Reading a binder interface on a lasso peptide biosynthesis B2 protein

A cysteine sits next to a tyrosine at this site, with phenylalanines nearby and a lysine-rich stretch of strand beyond them. The target is lasso peptide biosynthesis B2 protein from Lentisphaerota, and the binder is a helical miniprotein of 76 residues. Every structure and binding change here is a model's prediction, not an observation.

Target sequence: MNKLLKIPGKIKRADKVFLAETLLWLFTSRLMIWFLPFKAIKPFLGEHMKNSALTDRKTLSQLRKTRNYVLKIGKFVPWKCTCYVDAITAKQLLKRRKIQTTLYFGVGKDDKKKLIAHAWLQCGDIIVTGGDCRHNYKEVSYYT

Starting binder: SVKELFKKLLKALEDDDEDAVVDVMRKLRNSDDDKAWDIYDSFIDFLFKAASKGGKFSKKEILDLFLHNIDIVFDD

A model of the two together, with the target as the first chain:
Amino acid sequence: MNKLLKIPGKIKRADKVFLAETLLWLFTSRLMIWFLPFKAIKPFLGEHMKNSALTDRKTLSQLRKTRNYVLKIGKFVPWKCTCYVDAITAKQLLKRRKIQTTLYFGVGKDDKKKLIAHAWLQCGDIIVTGGDCRHNYKEVSYYT
Amino acid sequence: SVKELFKKLLKALEDDDEDAVVDVMRKLRNSDDDKAWDIYDSFIDFLFKAASKGGKFSKKEILDLFLHNIDIVFDD
């Protein structure tokens, strides 16, 4: 029953709060995508066509923590965590920590030369979510 | 014109031409016309939905994009 929600290893109290926030935002992002038009989601993305920058080493540590939690917990939850769910989740977690990020929407081609869409999250040049899929994509729009 | 940009966007989707998509979206974004912003936003919604479903563009979704902006195709 609870095996889908098991998280390996030792978890400190502050990490338990971050785990709960990650679960909440993975779920909320899935619901938002299911029920809301893009116009309603735009306020959660931030300012259109603004850039972000990496500020210090403390920020880098938080980016890595966020990446790891979103990816690992996303594998345990019973709903699909697509690139967009992951990117919105990570953006909200980092926003609460006063870390500015940029969510990109882009297009590229798959193995069959067919057009495909992708979303990914960066802080400056550091990729937080969606990195493997970003390789062949051209950005169309972004929000910071 | 915004009508021609929208037609170019639809053709780029049909031809699987990502460079054309990027180019048209840049031009729509830089236009002063409110209709250009409506198409821009509707296409970002389209990308959002596609990315949430694994990234592929279905024929139904492309038709919905056209129908949502059909007034621009037939407007003077």
């Amino acid at each position: 029953m609870n095996k889908l929600l098991k998280i390996p290893g030792k978890i400190k109290r502050a990490d338990k709060v971050f785990l709960a926030e990650t679960l909440l935002w993975l779920f909320t992002s899935r619901l938002m995508i299911w029920f809301l038009p893009f116009k309603a989601i735009k306020p959660f993305l931030g300012e259109h066509m603004k850039n972000s920058a990496l500020t210090d080493r403390k920020t880098l540590s938080q980016l890595r923590k966020t990446r790891n939690y979103v990816l690992k917990i996303g594998k345990f939850v019973p709903w699909k965590c697509t690139c967009y769910v992951d990117a919105i989740t990570a953006k909200q977690l980092l926003k609460r920590r006063k870390i500015q990020t940029t969510l990109y929407f882009g297009v590229g081609k798959d193995d069959k030369k067919k057009l495909i869409a992708h979303a990914w999250l960066q802080c400056g040049d550091i990729i937080v979510t969606g990195g493997d899929c970003r390789h062949n994509y051209k950005e169309v729009s972004y929000y910071t | 014109s915004v009508k021609e940009l929208f037609k170019k966007l639809l053709k780029a989707l049909e031809d699987d031409d990502e460079d054309a998509v990027v180019d048209v979206m840049r031009k729509l974004r830089n236009s002063d016309d409110d209709k250009a912003w409506d198409i821009y936003d509707s296409f970002i919604d389209f990308l959002f939905k596609a990315a949430s479903k694994g990234g592929k563009f279905s024929k139904k979704e492309i038709l919905d994009l056209f129908l949502h902006n059909i007034d621009i195709v037939f407007d003077d």

Each mutant is made from the best design so far, the incumbent, and compared with it. All edits are to the binder.

1. What do Tyr40→Phe, Phe48→Leu and Gly55→Phe do together? They are predicted to weaken binding. Without its hydroxyl, position 40 in helix 3 loses hydrogen bonds to target His48 and Ser141. Leu48 keeps target Tyr84 and Phe105 but lets go of Ile33, Phe38 and Ile41, while loop position 55 loses its backbone hydrogen bond to target Ala117. The binder also shifts, so no single loss can be blamed.

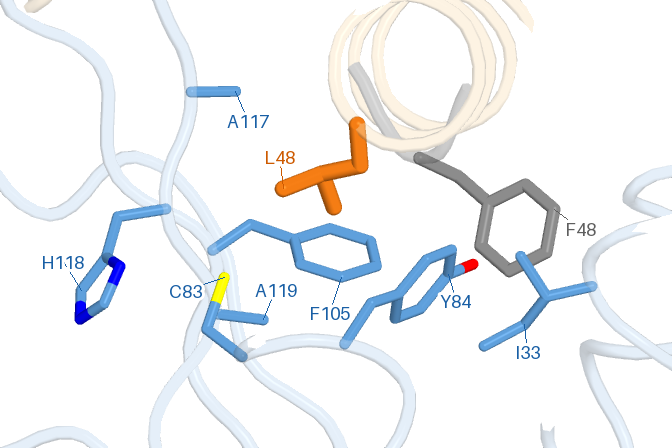
Phe48→Leu, with the old side chain gray, the new one orange and target residues, including Ile33, Tyr84 and Phe105, blue. In every panel, a dashed line is a polar contact in that particular model; the text follows the consensus of the predictions, so the two can differ.

2. How does Glu18→Tyr fare in helix 2? It is inferior by the score. The ring adds contacts with target Gly108 and Leu115 but gives up the salt bridge to Lys109, and binder Asp16 loses its backbone hydrogen bond to that lysine. A bulky ring may disturb its neighbours here.

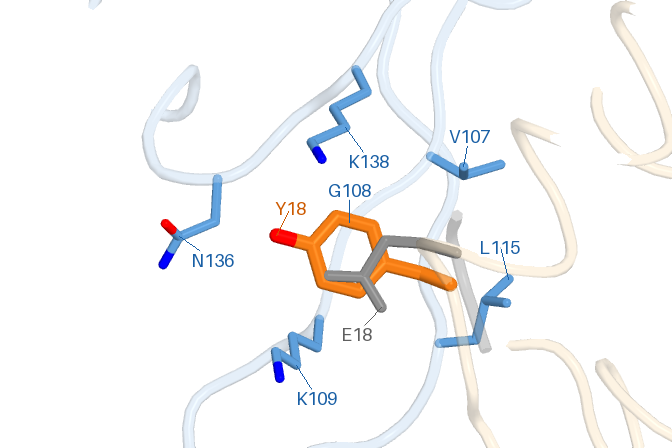
Glu18→Tyr beside target Val107, Gly108, Lys109, Leu115 and Lys138.

3. What about Ala50→Leu with Phe57→Tyr? The pair is predicted to weaken binding. Leu50 in helix 3 reaches target Ile116 and Ala117, but loop position 57 loses those same partners and keeps only Leu115. Perhaps the two larger side chains compete for one surface.

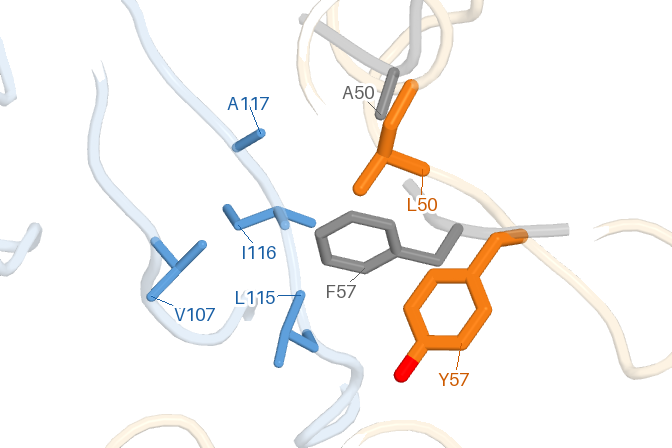
Phe57→Tyr and Ala50→Leu near target Leu115, Ile116 and Ala117.

4. Where do Asp16→Gly, Glu18→Trp and Lys56→Ala lead? To a mutant far inferior by the score. Asp16, in a loop, had a salt bridge to target Lys114 and hydrogen bonds with Lys109 and Leu115; glycine keeps none. Trp18 spreads as far as target Asn136 and Tyr137 but forfeits the Lys109 salt bridge, and Ala56 meets target Lys114. The added surface apparently cannot repay the lost polar contacts.

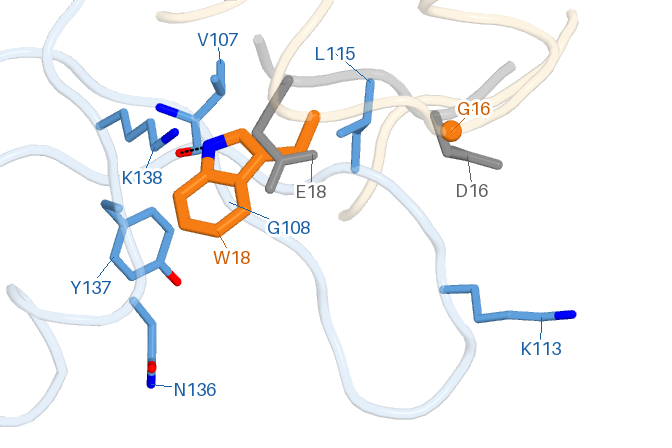
Glu18→Trp and Asp16→Gly with target Val107, Leu115, Asn136, Tyr137 and Lys138.

5. Do Phe48→Tyr and Ala51→Val make a difference? Predicted binding stays about level, and the incumbent remains. In helix 3, Tyr48 keeps most of its hydrophobic partners but loses target Phe105, while Val51 adds target Tyr84 to Ala117 and His118. The gain and loss may cancel.

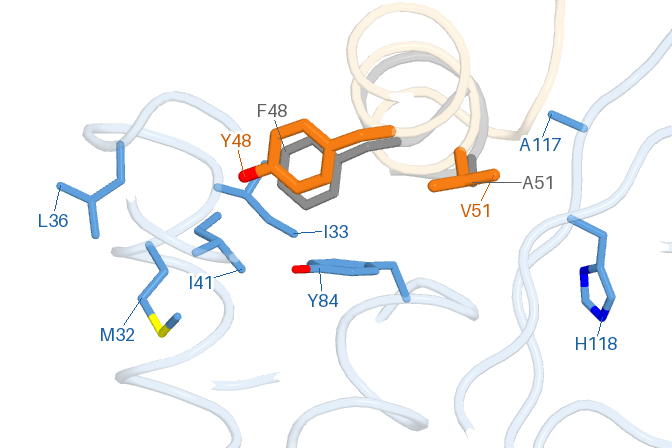
Phe48→Tyr and Ala51→Val among target Ile33, Ile41, Tyr84, Ala117 and His118.

6. What follows from Leu13→Ile, Asp16→Glu and Glu18→Leu? The mutant is roughly even by the score and is set aside. Position 13 in helix 1 only grazes target Leu115 either way, and Glu16 preserves the aspartate's salt bridge and hydrogen bonds. Leu18 lies against target Val107, Gly108, Lys109 and Leu115 with no salt bridge, which suggests that charge is dispensable there.

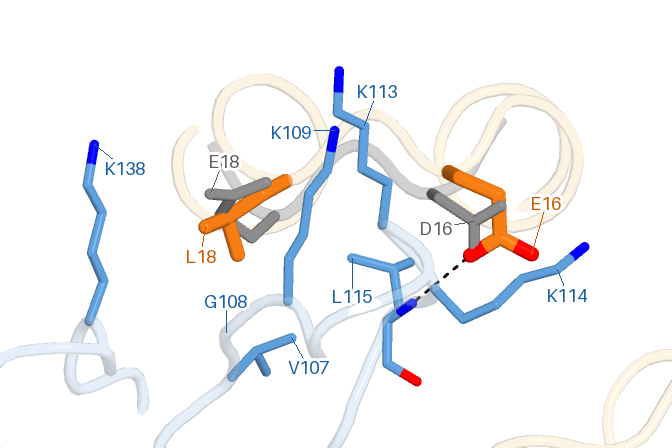
Glu18→Leu and Asp16→Glu alongside target Val107, Lys109, Lys114 and Leu115.

7. And Asp19→Tyr, Asp41→Glu and Leu47→Met? They leave predicted binding much the same and are not kept. Tyr19 in helix 2 still touches target Lys138 but cannot pair with its charge, whereas Glu41 in helix 3 retains the bridge to target Lys42. Flexible Met47 reaches beyond target Val140 to Phe105, Gly106, Val107 and Ala117, possibly offsetting the lost bridge.

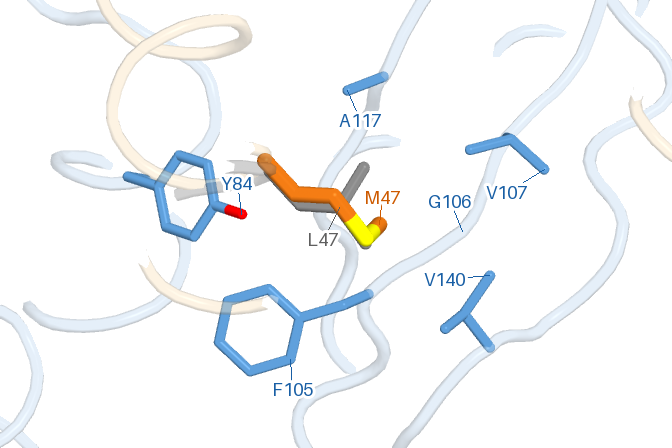
Leu47→Met with target Phe105, Gly106, Val107, Ala117 and Val140.

8. What does Ala51→Lys do alone? It is predicted to weaken binding. Alanine rested against target Ala117 and His118; lysine trades that packing for contact with Cys83 and a hydrogen bond to the Ala117 backbone. A charge is probably costly in this tight spot, where it finds no salt bridge.

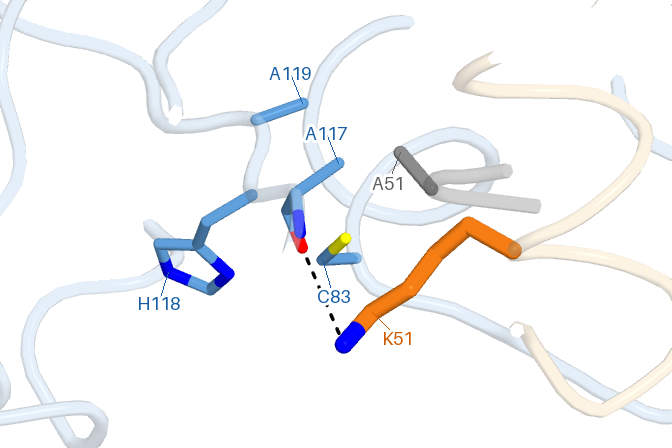
Ala51→Lys near target Cys83, Ala117, His118 and Ala119.

9. How do Asp16→Leu and Phe57→Trp compare with the incumbent? They are far inferior by the score. Leu16 keeps the backbone hydrogen bond to target Lys109, but loses the Lys114 salt bridge and the hydrogen bond to Leu115. Trp57 slips off target Ala117. Either could matter, though both mutants lacking an acid at 16 have fallen steeply.

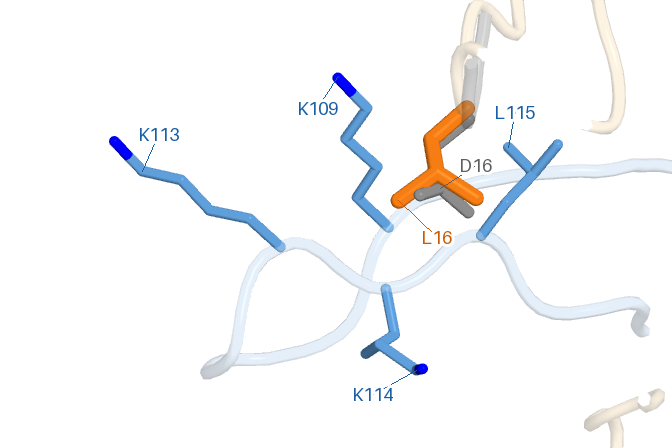
Asp16→Leu beside target Lys109, Lys114 and Leu115.

10. What comes of Leu47→Glu with Phe57→Gln? They are predicted to weaken binding greatly. Leu47 touched target Val140, and Phe57 covered target Leu115, Ile116 and Ala117. The mutant cannot be placed reliably, so there are no new contacts to read, but polar groups facing these nonpolar surfaces are a plausible cause.

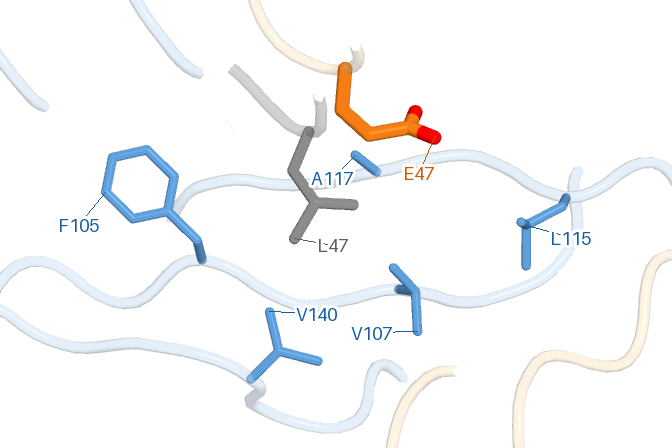
Leu47→Glu with target Phe105, Val107, Ala117 and Val140.

11. What happens with Phe48→Thr and Ala51→Ile? The pair is predicted to strengthen binding, and the mutant becomes the incumbent. Thr48 retains only target Tyr84 and Phe105, while Ile51 adds target Cys83 and Ala119 to Ala117 and His118. The positions are about a helical turn apart, so shrinking one may make room for the other, though neither edit is tested alone.

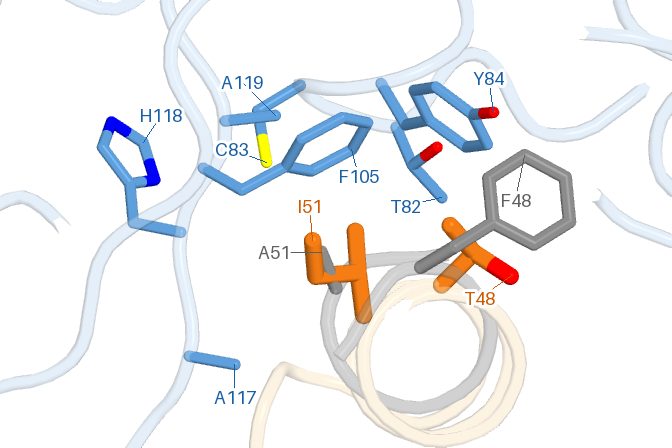
Ala51→Ile and Phe48→Thr among target Cys83, Tyr84, Phe105, Ala117 and Ala119.

12. What is the effect of Ser52→Glu? It is superior by the score and is carried forward. Serine, in helix 3, hardly reached the target. Glutamate forms a salt bridge with target Arg30, lies against Ile33 and Thr82, and makes a hydrogen bond to Thr82 and a backbone one with Lys80. This lone edit earns the credit, probably because its length brings a negative charge to the arginine.

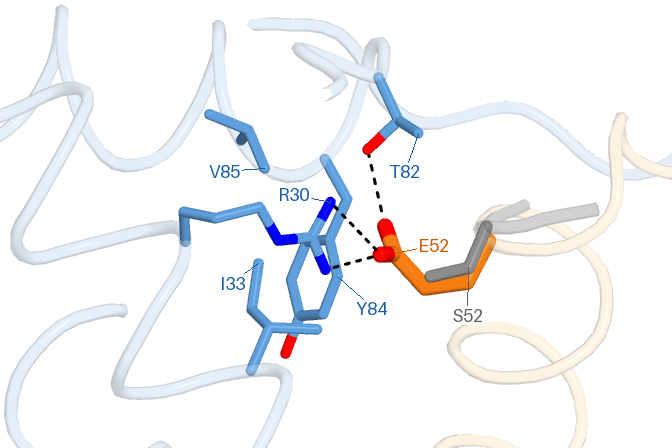
Ser52→Glu with target Arg30, Ile33 and Thr82.

13. Do Glu18→Leu and Ala20→Thr move anything? Predicted binding is essentially unchanged, so the incumbent stands. Leu18 again exchanges the salt bridge to target Lys109 for contact with Gly108 and Leu115. Position 20, also in helix 2, has no lasting target contact before or after.

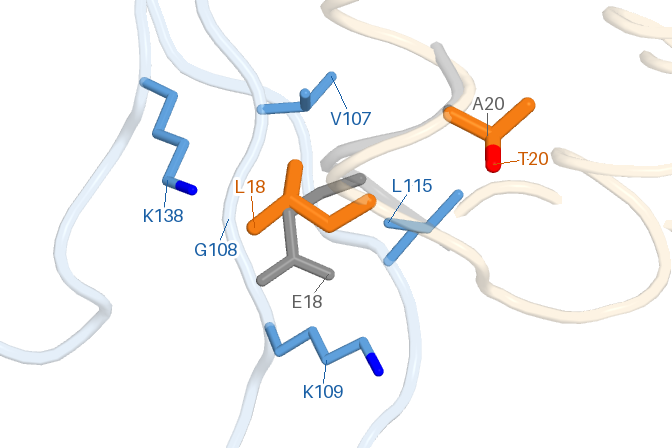
Glu18→Leu and Ala20→Thr, shown with target Val107, Gly108, Lys109 and Leu115.

14. How about Glu18→Gln, Arg29→Asp and Thr48→Phe? The trio is inferior by the score. Gln18 swaps its salt bridge for hydrogen bonds to the backbone of target Val107 and Asn136. In helix 2, Asp29 loses the arginine's contact with target Met49 and its hydrogen bond to the Val140 backbone. The restored Phe48 touches target Ile33 and Tyr84 but misses Phe38 and Phe105. The blame cannot be divided.

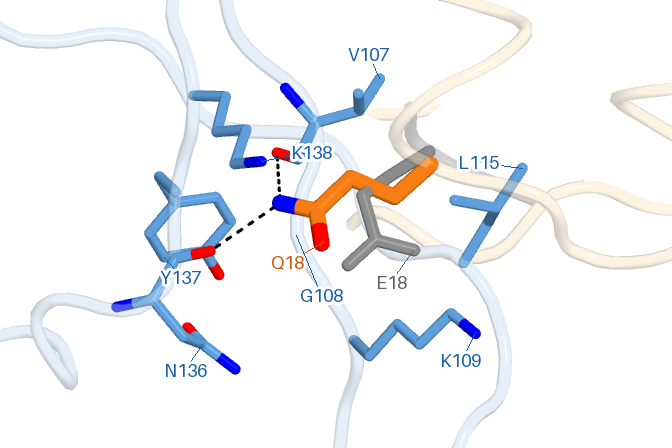
Glu18→Gln near target Val107, Lys109, Asn136 and Lys138.

15. What does Asp16→Glu do by itself? It ties by the score and is not adopted. The salt bridge to target Lys114 and the hydrogen bonds with Lys109 and Leu115 all persist. The carboxylate seems to matter more than the length of its arm.

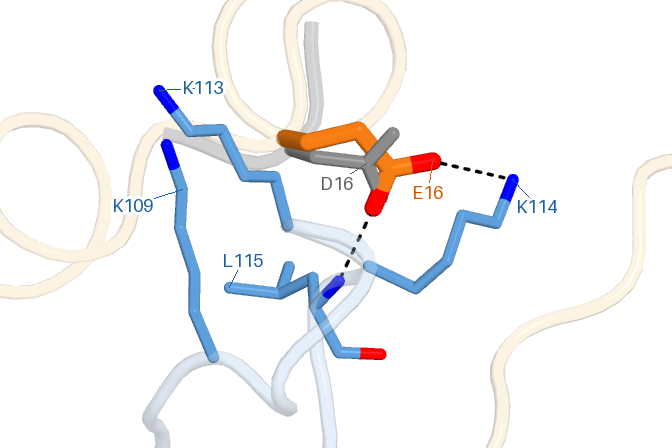
Asp16→Glu beside target Lys109, Lys114 and Leu115.

16. What do Leu13→Ile, Tyr40→His and Ile62→Leu bring? They are predicted to strengthen binding, and all three are kept. His40 preserves the hydrogen bonds to target His48 and Ser141 and now also nestles against Ser141. Ile13 still just brushes target Leu115, and position 62 in helix 4 stays clear of the interface. Elsewhere, binder Phe43 gains target Val140, and binder Leu47 moves from it to Val107 and Ala117. Histidine is the likeliest contributor, but it is not isolated.

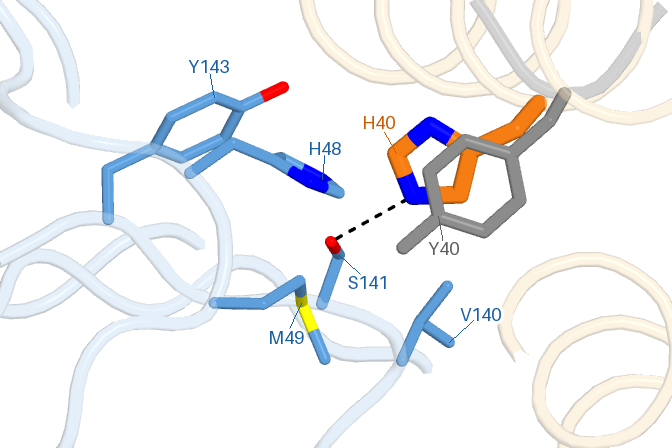
Tyr40→His with target His48, Met49, Val140 and Ser141.

That mutant is the best overall, carrying Leu13→Ile, Tyr40→His, Phe48→Thr, Ala51→Ile, Ser52→Glu and Ile62→Leu. It is far superior to the start by the score, and its interface is predicted with confidence.

Final binder: SVKELFKKLLKAIEDDDEDAVVDVMRKLRNSDDDKAWDIHDSFIDFLTKAIEKGGKFSKKELLDLFLHNIDIVFDD

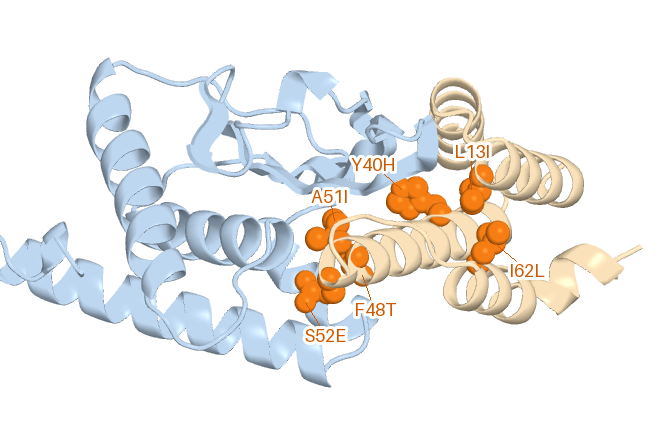
The final complex, with the target pale blue, the binder pale orange and side chains that differ from the start as orange spheres.

So what does this target want? The predictions favor a hydrophobic centre on helix 3, with isoleucine at 51 against target Cys83 and Ala117, paired with a small threonine at 48, and leucine or methionine at 47. Around it they favor acids: glutamate at 52 for target Arg30, and aspartate or glutamate at 16 for target Lys114. Position 40 appears to suit a ring that can hydrogen-bond to target His48 and Ser141, as histidine does. Binder Arg29, Gly55 and Phe57 are worth keeping, although they are only ever changed alongside other edits.

The predictions argue against lysine at 51 and a large aromatic at 18, where leucine is tolerated. With less certainty, they also disfavor removing the acid at 16 or putting polar side chains at 47 and 57.